User: The target is a P27 family phage terminase small subunit from Microbacteriaceae, possibly just one domain of it.

Target sequence: MAQKRKAPPGLSAAAQKVWRETLQVYDLDEHEYPTLEAACRELTLVARIEDVLKDSKLIVRGSMGQEVANPLLAEVRQHRAAYIAFMKALRLPEGEQAEESPRTEAARKAAQARWNRGA

Starting minibinder: DEEIERLRAYAKFARALLKNFKKFENEEEAREFLKRLAEESGDDPPFSSEQERLAALVKSLFESRGRRRRRR

Structure prediction before any mutation:
Amino acid sequence: MAQKRKAPPGLSAAAQKVWRETLQVYDLDEHEYPTLEAACRELTLVARIEDVLKDSKLIVRGSMGQEVANPLLAEVRQHRAAYIAFMKALRLPEGEQAEESPRTEAARKAAQARWNRGA
Amino acid sequence: DEEIERLRAYAKFARALLKNFKKFENEEEAREFLKRLAEESGDDPPFSSEQERLAALVKSLFESRGRRRRRR
Repeated sequence: MAQKRKAPPGLSAAAQKVWRETLQVYDLDEHEYPTLEAACRELTLVARIEDVLKDSKLIVRGSMGQEVANPLLAEVRQHRAAYIAFMKALRLPEGEQAEESPRTEAARKAAQARWNRGA
Repeated sequence: DEEIERLRAYAKFARALLKNFKKFENEEEAREFLKRLAEESGDDPPFSSEQERLAALVKSLFESRGRRRRRR
């Protein structure tokens, strides 16, 4: 793909990588970029919260004094799940059979060959 | 950290939109849902700079609803 839309400002390095790599594989229509941006913004939140966690304890005291996981760990998981959901909303291939282009082109080509021969 | 809170506010609404997306018949219903979500949360998120992004996301999801993606 020769022309790619630039990544929005403010994305983490990991999110910028996802943006670029997605556009290397897929031709997105203009209306699909906001969904990719949403995915990348979720991934950026993951990176930001993980940076906060570097200076935080992973196990903290709960309201009754018990040791519990830092609540930011749950928040990070929610943003990762949202990232996955937005990537799925783009209807990118989840498996080989989800792709239409190669099989669609082959079917069209076969139909065209019949047309040229039997018309 | 103002950036983080802006991202969190956006993400809250974007995630709720995607989770409930199949229930909406049109973009107006999605916008009304987001408005009610803001009221229910008790927060007035800074919608000004993110409103355009959320509106674009609504349109993006509706335009993608019945379409097949294309490969390079």

Model: All structures and outcomes here are computed rather than measured, with changes in binding reflecting how a structure prediction model rates each variant's interface.

User: With the starting design as the reference, what does changing the binder's arginine 71 to glutamine do?

Model: Arg71, in the binder's tail, grazes the target's Val25 and Tyr26. The predicted effect is neutral, so the reference stays. Gln71 has no steady contact, which suggests the original touch adds little.

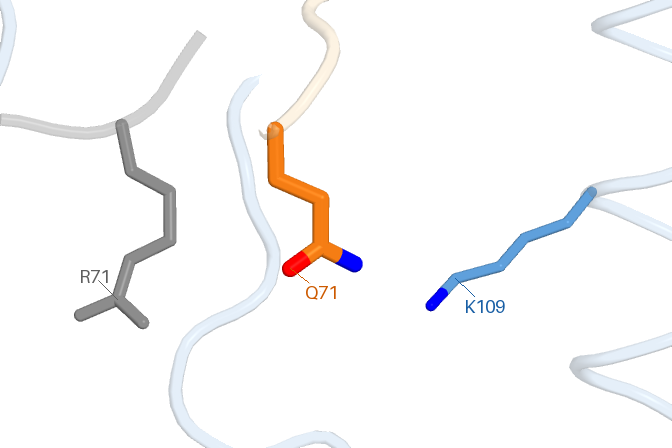
Arginine 71 to glutamine near target Lys109, with the old binder laid onto the new pose, the old side chain gray, the new one orange and target residues blue. Throughout, dashed lines are the polar contacts of just the one model drawn; the text counts only contacts that most of the models share.

User: What about leucine 57 to tyrosine?

Model: Leu57, in the binder's third helix, rests against the target's Thr35, Ala38 and Phe86. The predicted effect is strongly negative, and the change is dropped. The model cannot place this variant confidently; a larger ring with a polar tip probably fits that mostly nonpolar patch poorly.

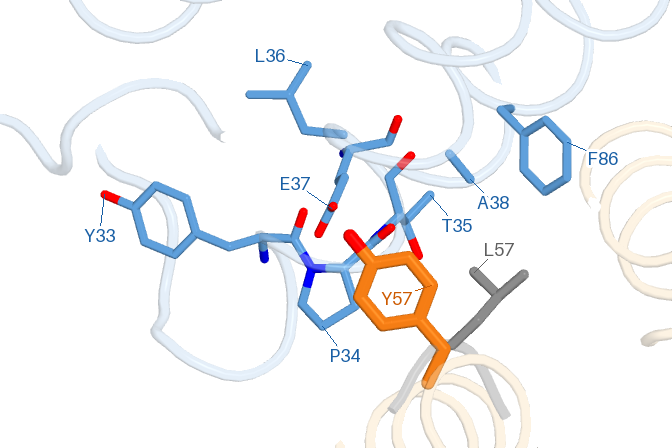
Leucine 57 to tyrosine, laid onto the earlier pose, with target Thr35, Ala38 and Phe86.

User: And glutamate 50 to proline with leucine 57 to threonine?

Model: Glu50, also in the third helix, forms a salt bridge with target Arg41, while Leu57 sits on the patch just described. Together they have a strongly negative predicted effect, and neither is kept. No reliable pose emerges. Proline removes the charge and may disturb the helix, while threonine is shorter and more polar than leucine, so either could be responsible.

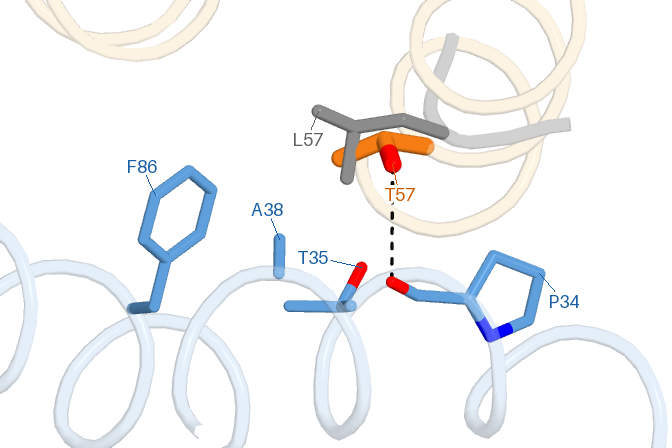
Leucine 57 to threonine, with target Pro34, Thr35, Ala38 and Phe86.

User: How about leucine 57 to tryptophan with arginine 68 to lysine?

Model: Leu57 meets target Thr35, Ala38 and Phe86, whereas Arg68 in the tail has no lasting partner. The predicted effect is again strongly negative, leaving the reference unchanged. The binder's placement becomes uncertain. Tryptophan is the likelier cause, as the site seems to suit leucine's particular size and nonpolar shape.

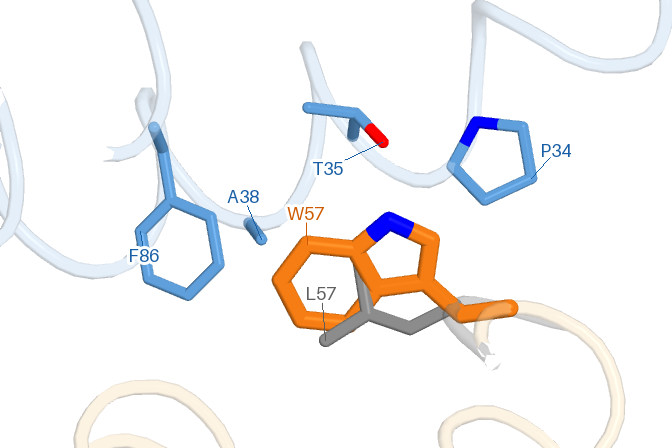
Leucine 57 to tryptophan, laid onto the earlier pose, with target Thr35, Ala38 and Phe86.

User: What happens with arginine 69 to aspartate?

Model: This tail arginine lies along the target's loop at Arg91, Leu92 and Pro93. Reversing its charge has a neutral predicted effect and is not adopted. Asp69 loses those contacts, so they appear dispensable.

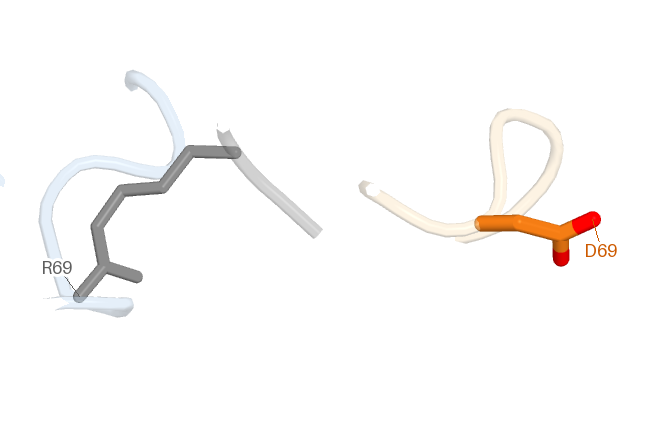
Arginine 69 to aspartate, with the old binder laid onto the new pose and no target residue close enough to draw.

User: And arginine 68 to lysine with arginine 71 to tyrosine?

Model: Arg68 has no steady partner, and Arg71 brushes target Val25 and Tyr26. The predicted effect is negligible, so the reference stands. Lys68 stays free, and Tyr71 only skims target Ala98. Tolerance of Lys68 here further implicates tryptophan in the earlier pairing.

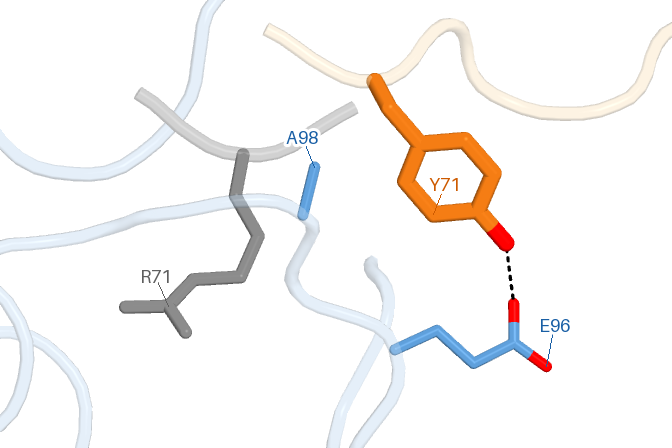
Arginine 71 to tyrosine, with the old binder laid onto the new pose, near target Glu96 and Ala98.

User: What about glutamate 50 to tyrosine with arginine 65 to tryptophan?

Model: Glu50 pairs with target Arg41, while Arg65, late in the third helix, holds no contact. For this pair the predicted effect is strongly negative, and both are discarded. The binder shifts, Tyr50 finds no partner, Trp65 leans on target Arg91, and binder Lys59 meets target His31. Losing the salt bridge is a plausible cause, though the tryptophan may contribute.

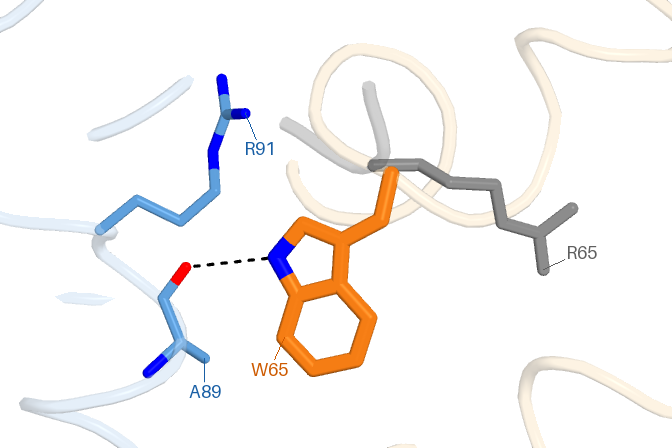
Arginine 65 to tryptophan, with target Ala89 and Arg91.

User: How does alanine 56 to methionine fare?

Model: Ala56, in the third helix, touches target Pro34. The predicted effect is neutral, and alanine stays. Met56 meets the same proline and nothing more, suggesting room for a longer side chain but no reward.

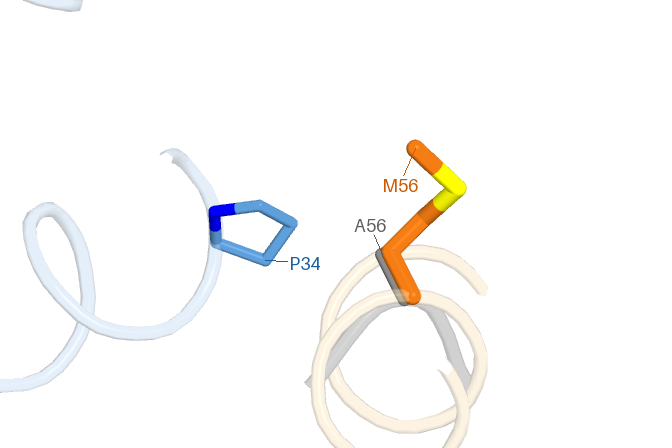
Alanine 56 to methionine, with target Pro34.

User: And alanine 14 to threonine with glutamate 63 to phenylalanine?

Model: Ala14, in the first helix, sits against target Phe86, and Glu63, in the third, against target His31. The predicted effect is plainly negative, so neither is carried forward. Thr14 keeps Phe86 and hydrogen-bonds to target Glu42, while Phe63 spreads over target Asp29, His31 and Glu32. But the binder moves: its Leu7 loses target Arg41, and its Tyr10 loses both Ala38 and Arg41. Either larger side chain might displace it, at a cost the new contacts do not cover.

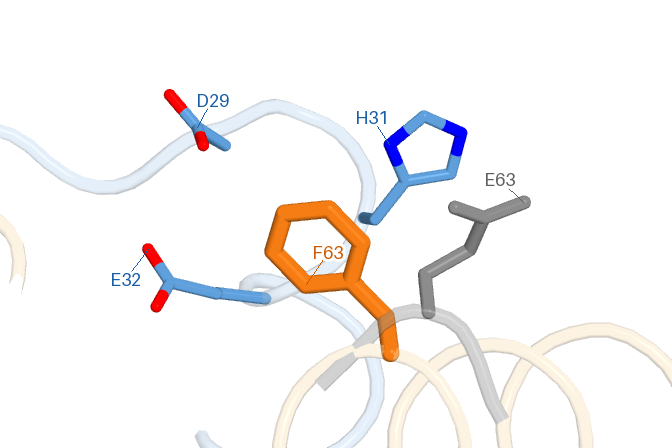
Glutamate 63 to phenylalanine, with target Asp29, His31 and Glu32.

User: What about glutamate 63 to lysine with serine 64 to threonine?

Model: Glu63 rests on target His31, and neighboring Ser64 only brushes target His31, Glu32, Ala89 and Arg91. This variant's predicted effect is neutral, and the reference holds. Lys63 still meets His31, so charge seems unimportant there. Thr64 remains in faint contact with Glu32, Ala89 and Arg91.

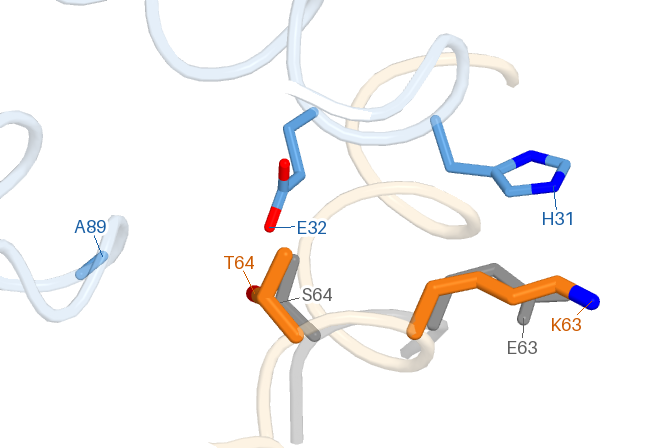
Serine 64 to threonine and glutamate 63 to lysine, with target His31, Glu32 and Ala89.

User: And alanine 14 to leucine with arginine 69 to phenylalanine?

Model: Ala14 faces target Phe86, and Arg69 lies on the target's Arg91 to Pro93 loop. The predicted effect is strongly negative, so the pair is dropped. The model finds no trustworthy placement. Since position 69 tolerates aspartate and both variants enlarging Ala14 lose ground, crowding at 14 is the main suspect, though it is never changed alone.

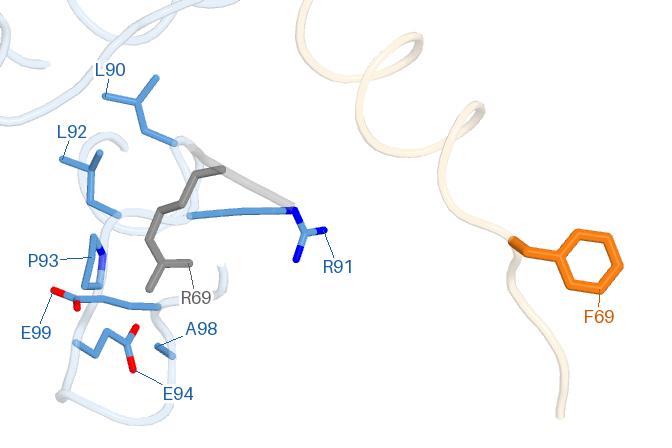
Arginine 69 to phenylalanine, laid onto the earlier pose, with target Arg91, Leu92 and Pro93.

User: What does alanine 11 to serine do?

Model: Ala11, in the first helix, just reaches target Glu42, Leu45 and His79. The predicted effect is positive, and this variant becomes the reference. Ser11 hydrogen-bonds to Glu42 and His79, and binder Arg15 now also rests on Glu42. The hydroxyl probably satisfies these polar groups while adding little bulk.

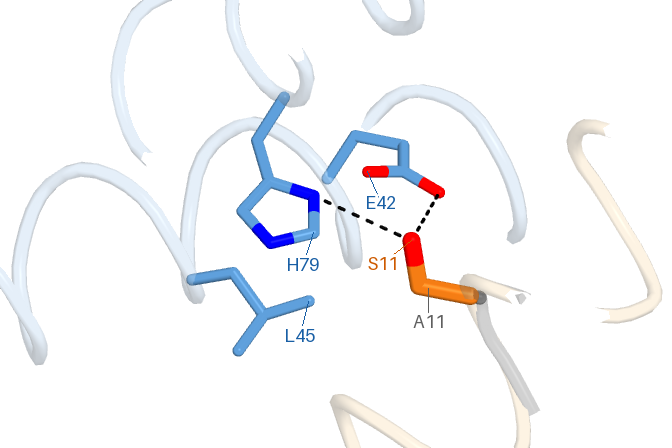
Alanine 11 to serine, with target Glu42, Leu45 and His79.

User: How about glutamate 32 to alanine with serine 64 to isoleucine?

Model: The binder's Glu32, in its second helix, has no steady target contact, while Ser64 grazes the target's own Glu32, Ala89 and Arg91. Here the predicted effect is positive, and both changes enter the reference. Ala32 makes no contact, but Ile64 nestles against target Glu32, Thr35, Leu90 and Arg91. Meanwhile, tail residues Arg69, Arg71 and Arg72 let go of target Glu32, Tyr26 and Asp27, respectively. Isoleucine may fill space that serine and threonine leave open, although its share cannot be separated from alanine's.

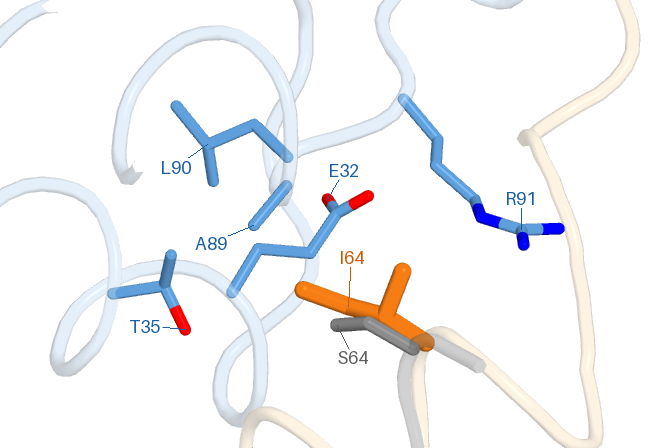
Serine 64 to isoleucine, with target Glu32, Thr35, Leu90 and Arg91.

User: And leucine 7 to arginine?

Model: Leu7, in the first helix, lies against target Arg41 and Leu45. The predicted effect is neutral, so leucine remains. Arg7 keeps both contacts and hydrogen-bonds to the backbone of target Pro9 and Gly10. However, it brings positive charge near Arg41, and binder Tyr10 loses target Ala38, so gains and costs may cancel.

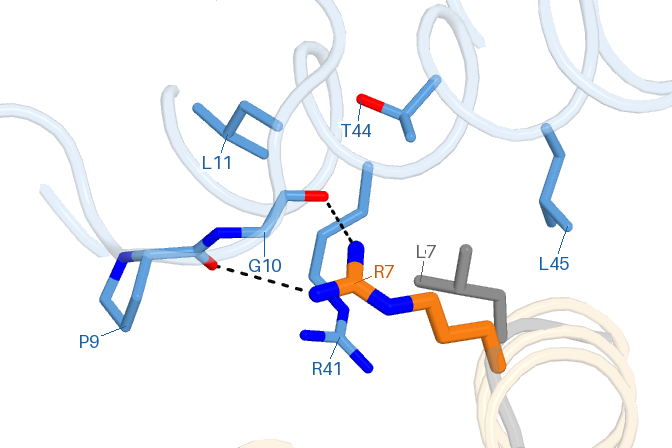
Leucine 7 to arginine, with target Pro9, Gly10, Arg41 and Leu45.

User: What about arginine 15 to glutamine?

Model: Arg15, in the same helix, touches target Glu42 and Ala82. Little changes: the predicted effect is neutral, and the reference stays. Gln15 keeps Ala82 and hydrogen-bonds to target His79, while binder Arg8 gains target Leu45. This looks like an even exchange.

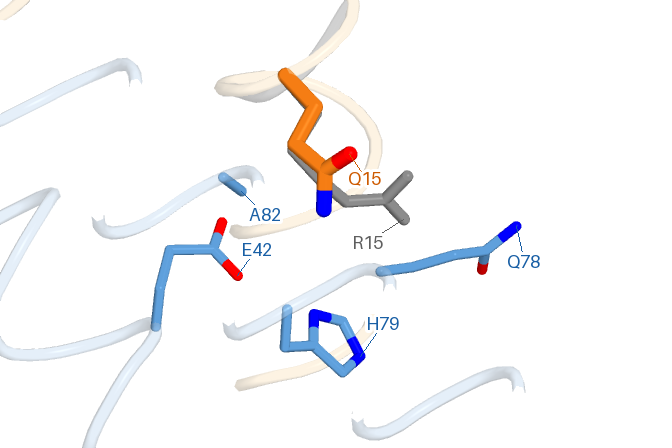
Arginine 15 to glutamine, with target Glu42, His79 and Ala82.

User: And glutamate 63 to alanine?

Model: Glu63 still leans on target His31. Trimming it has a negligible predicted effect and is not kept. Ala63 reaches His31 too, so that contact apparently needs neither length nor charge.

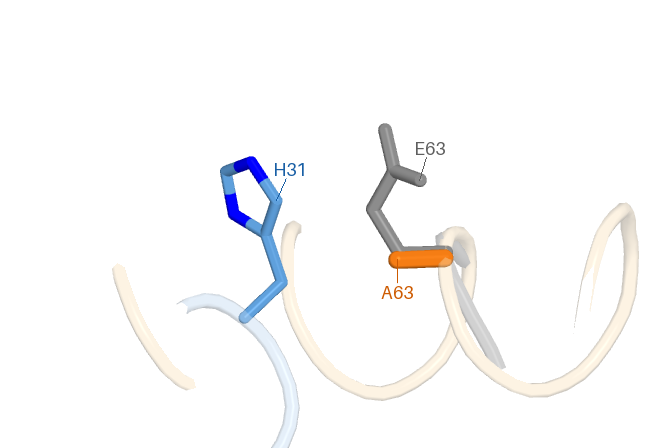
Glutamate 63 to alanine, with target His31.

User: What about aspartate 1 to serine with glutamate 3 to arginine?

Model: At the binder's N-terminus, Asp1 has no steady partner, and Glu3 lightly touches target Gly10 and Arg48 in the current reference. The predicted effect is positive, making this the new reference. Neither Ser1 nor Arg3 holds onto the target, so the contacts do not explain the gain.

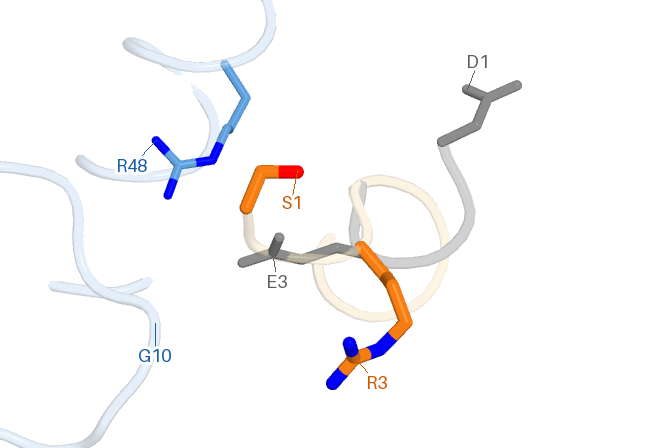
Glutamate 3 to arginine and aspartate 1 to serine, with target Gly10 and Arg48.

User: And arginine 3 to glutamate?

Model: Arg3 has no steady target contact. Reverting it has a neutral predicted effect, so arginine stays. Glu3 forms a salt bridge with target Arg48, evidently worth little. This hints that the preceding gain owes more to Ser1 than to Arg3.

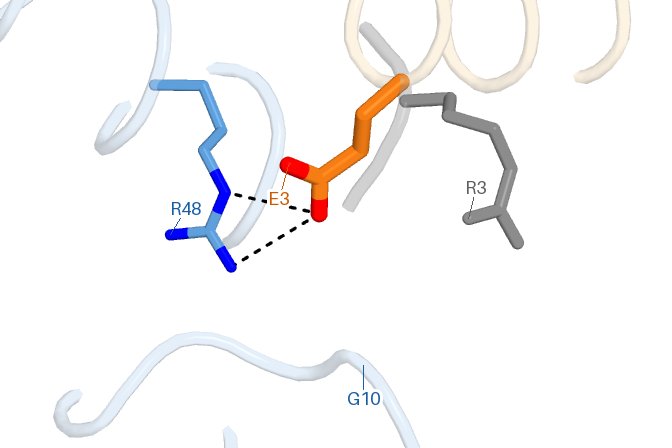
Arginine 3 to glutamate, with target Gly10 and Arg48.

User: How about arginine 68 to glutamine with arginine 71 to glutamine?

Model: Arg68 is unpartnered, and Arg71 now skims target Glu96. The predicted effect is neutral, and neither is adopted. Gln68 rests on target Leu92 and hydrogen-bonds to the backbone of Leu92 and Pro93, while Gln71 is free. The pose shifts and binder Ile64 loses target Arg91, perhaps offsetting the new bonds.

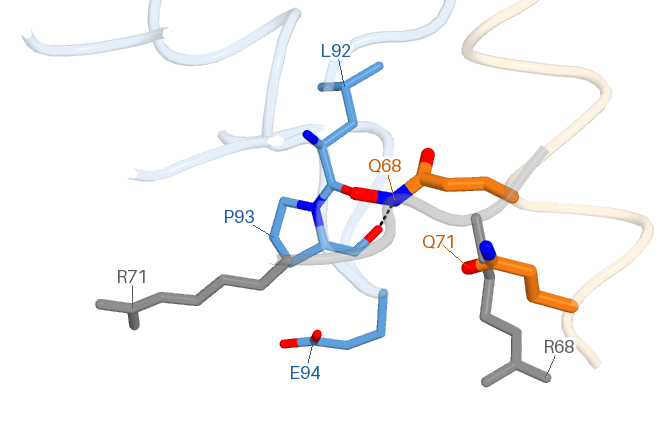
Arginine 71 to glutamine and arginine 68 to glutamine, with the old binder laid onto the new pose, near target Leu92, Pro93 and Glu94.

User: Which design comes out best overall?

Model: The one carrying Ser1, Arg3, Ser11, Ala32 and Ile64. Its predicted effect relative to the start is strongly positive, and its interface is modelled confidently.

Final sequence: SERIERLRAYSKFARALLKNFKKFENEEEARAFLKRLAEESGDDPPFSSEQERLAALVKSLFEIRGRRRRRR

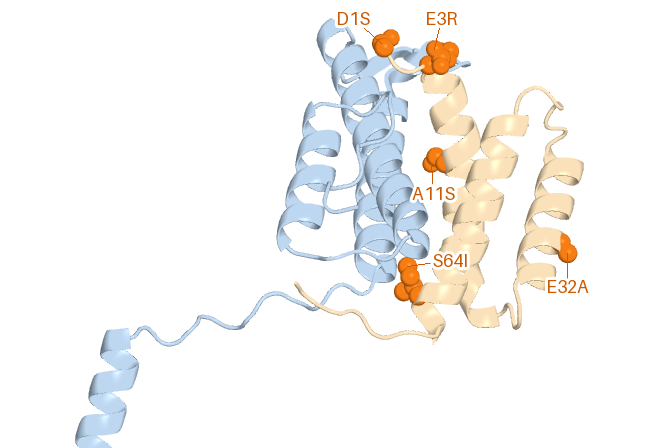
The final complex, with the target pale blue, the binder pale orange and the side chains that differ from the start as orange spheres.

User: So what does this target want from a binder?

Model: The predictions favor two closely fitted helices. On the binder's first helix, they favor serine at 11 for target Glu42 and His79, and probably a small residue at 14 against target Phe86. Binder Ile4, Arg8, Tyr10 and Leu18 also line the interface but are never varied.

On the third helix, they favor leucine at 57 against target Thr35, Ala38 and Phe86. Paired changes also point to an acidic residue at 50 for target Arg41 and a branched nonpolar one at 64 near target Leu90. Binder Arg53 and Ser60 supply untested polar links to target Glu37 and Thr35.

Binder positions 7, 15, 56 and 63 accept some substitutions, and the tail's contacts seem to matter little. The predictions argue against aromatic rings at 57 and, less certainly, against threonine there, extra bulk at 14, losing Glu50, or adding contacts that push the helices out of place.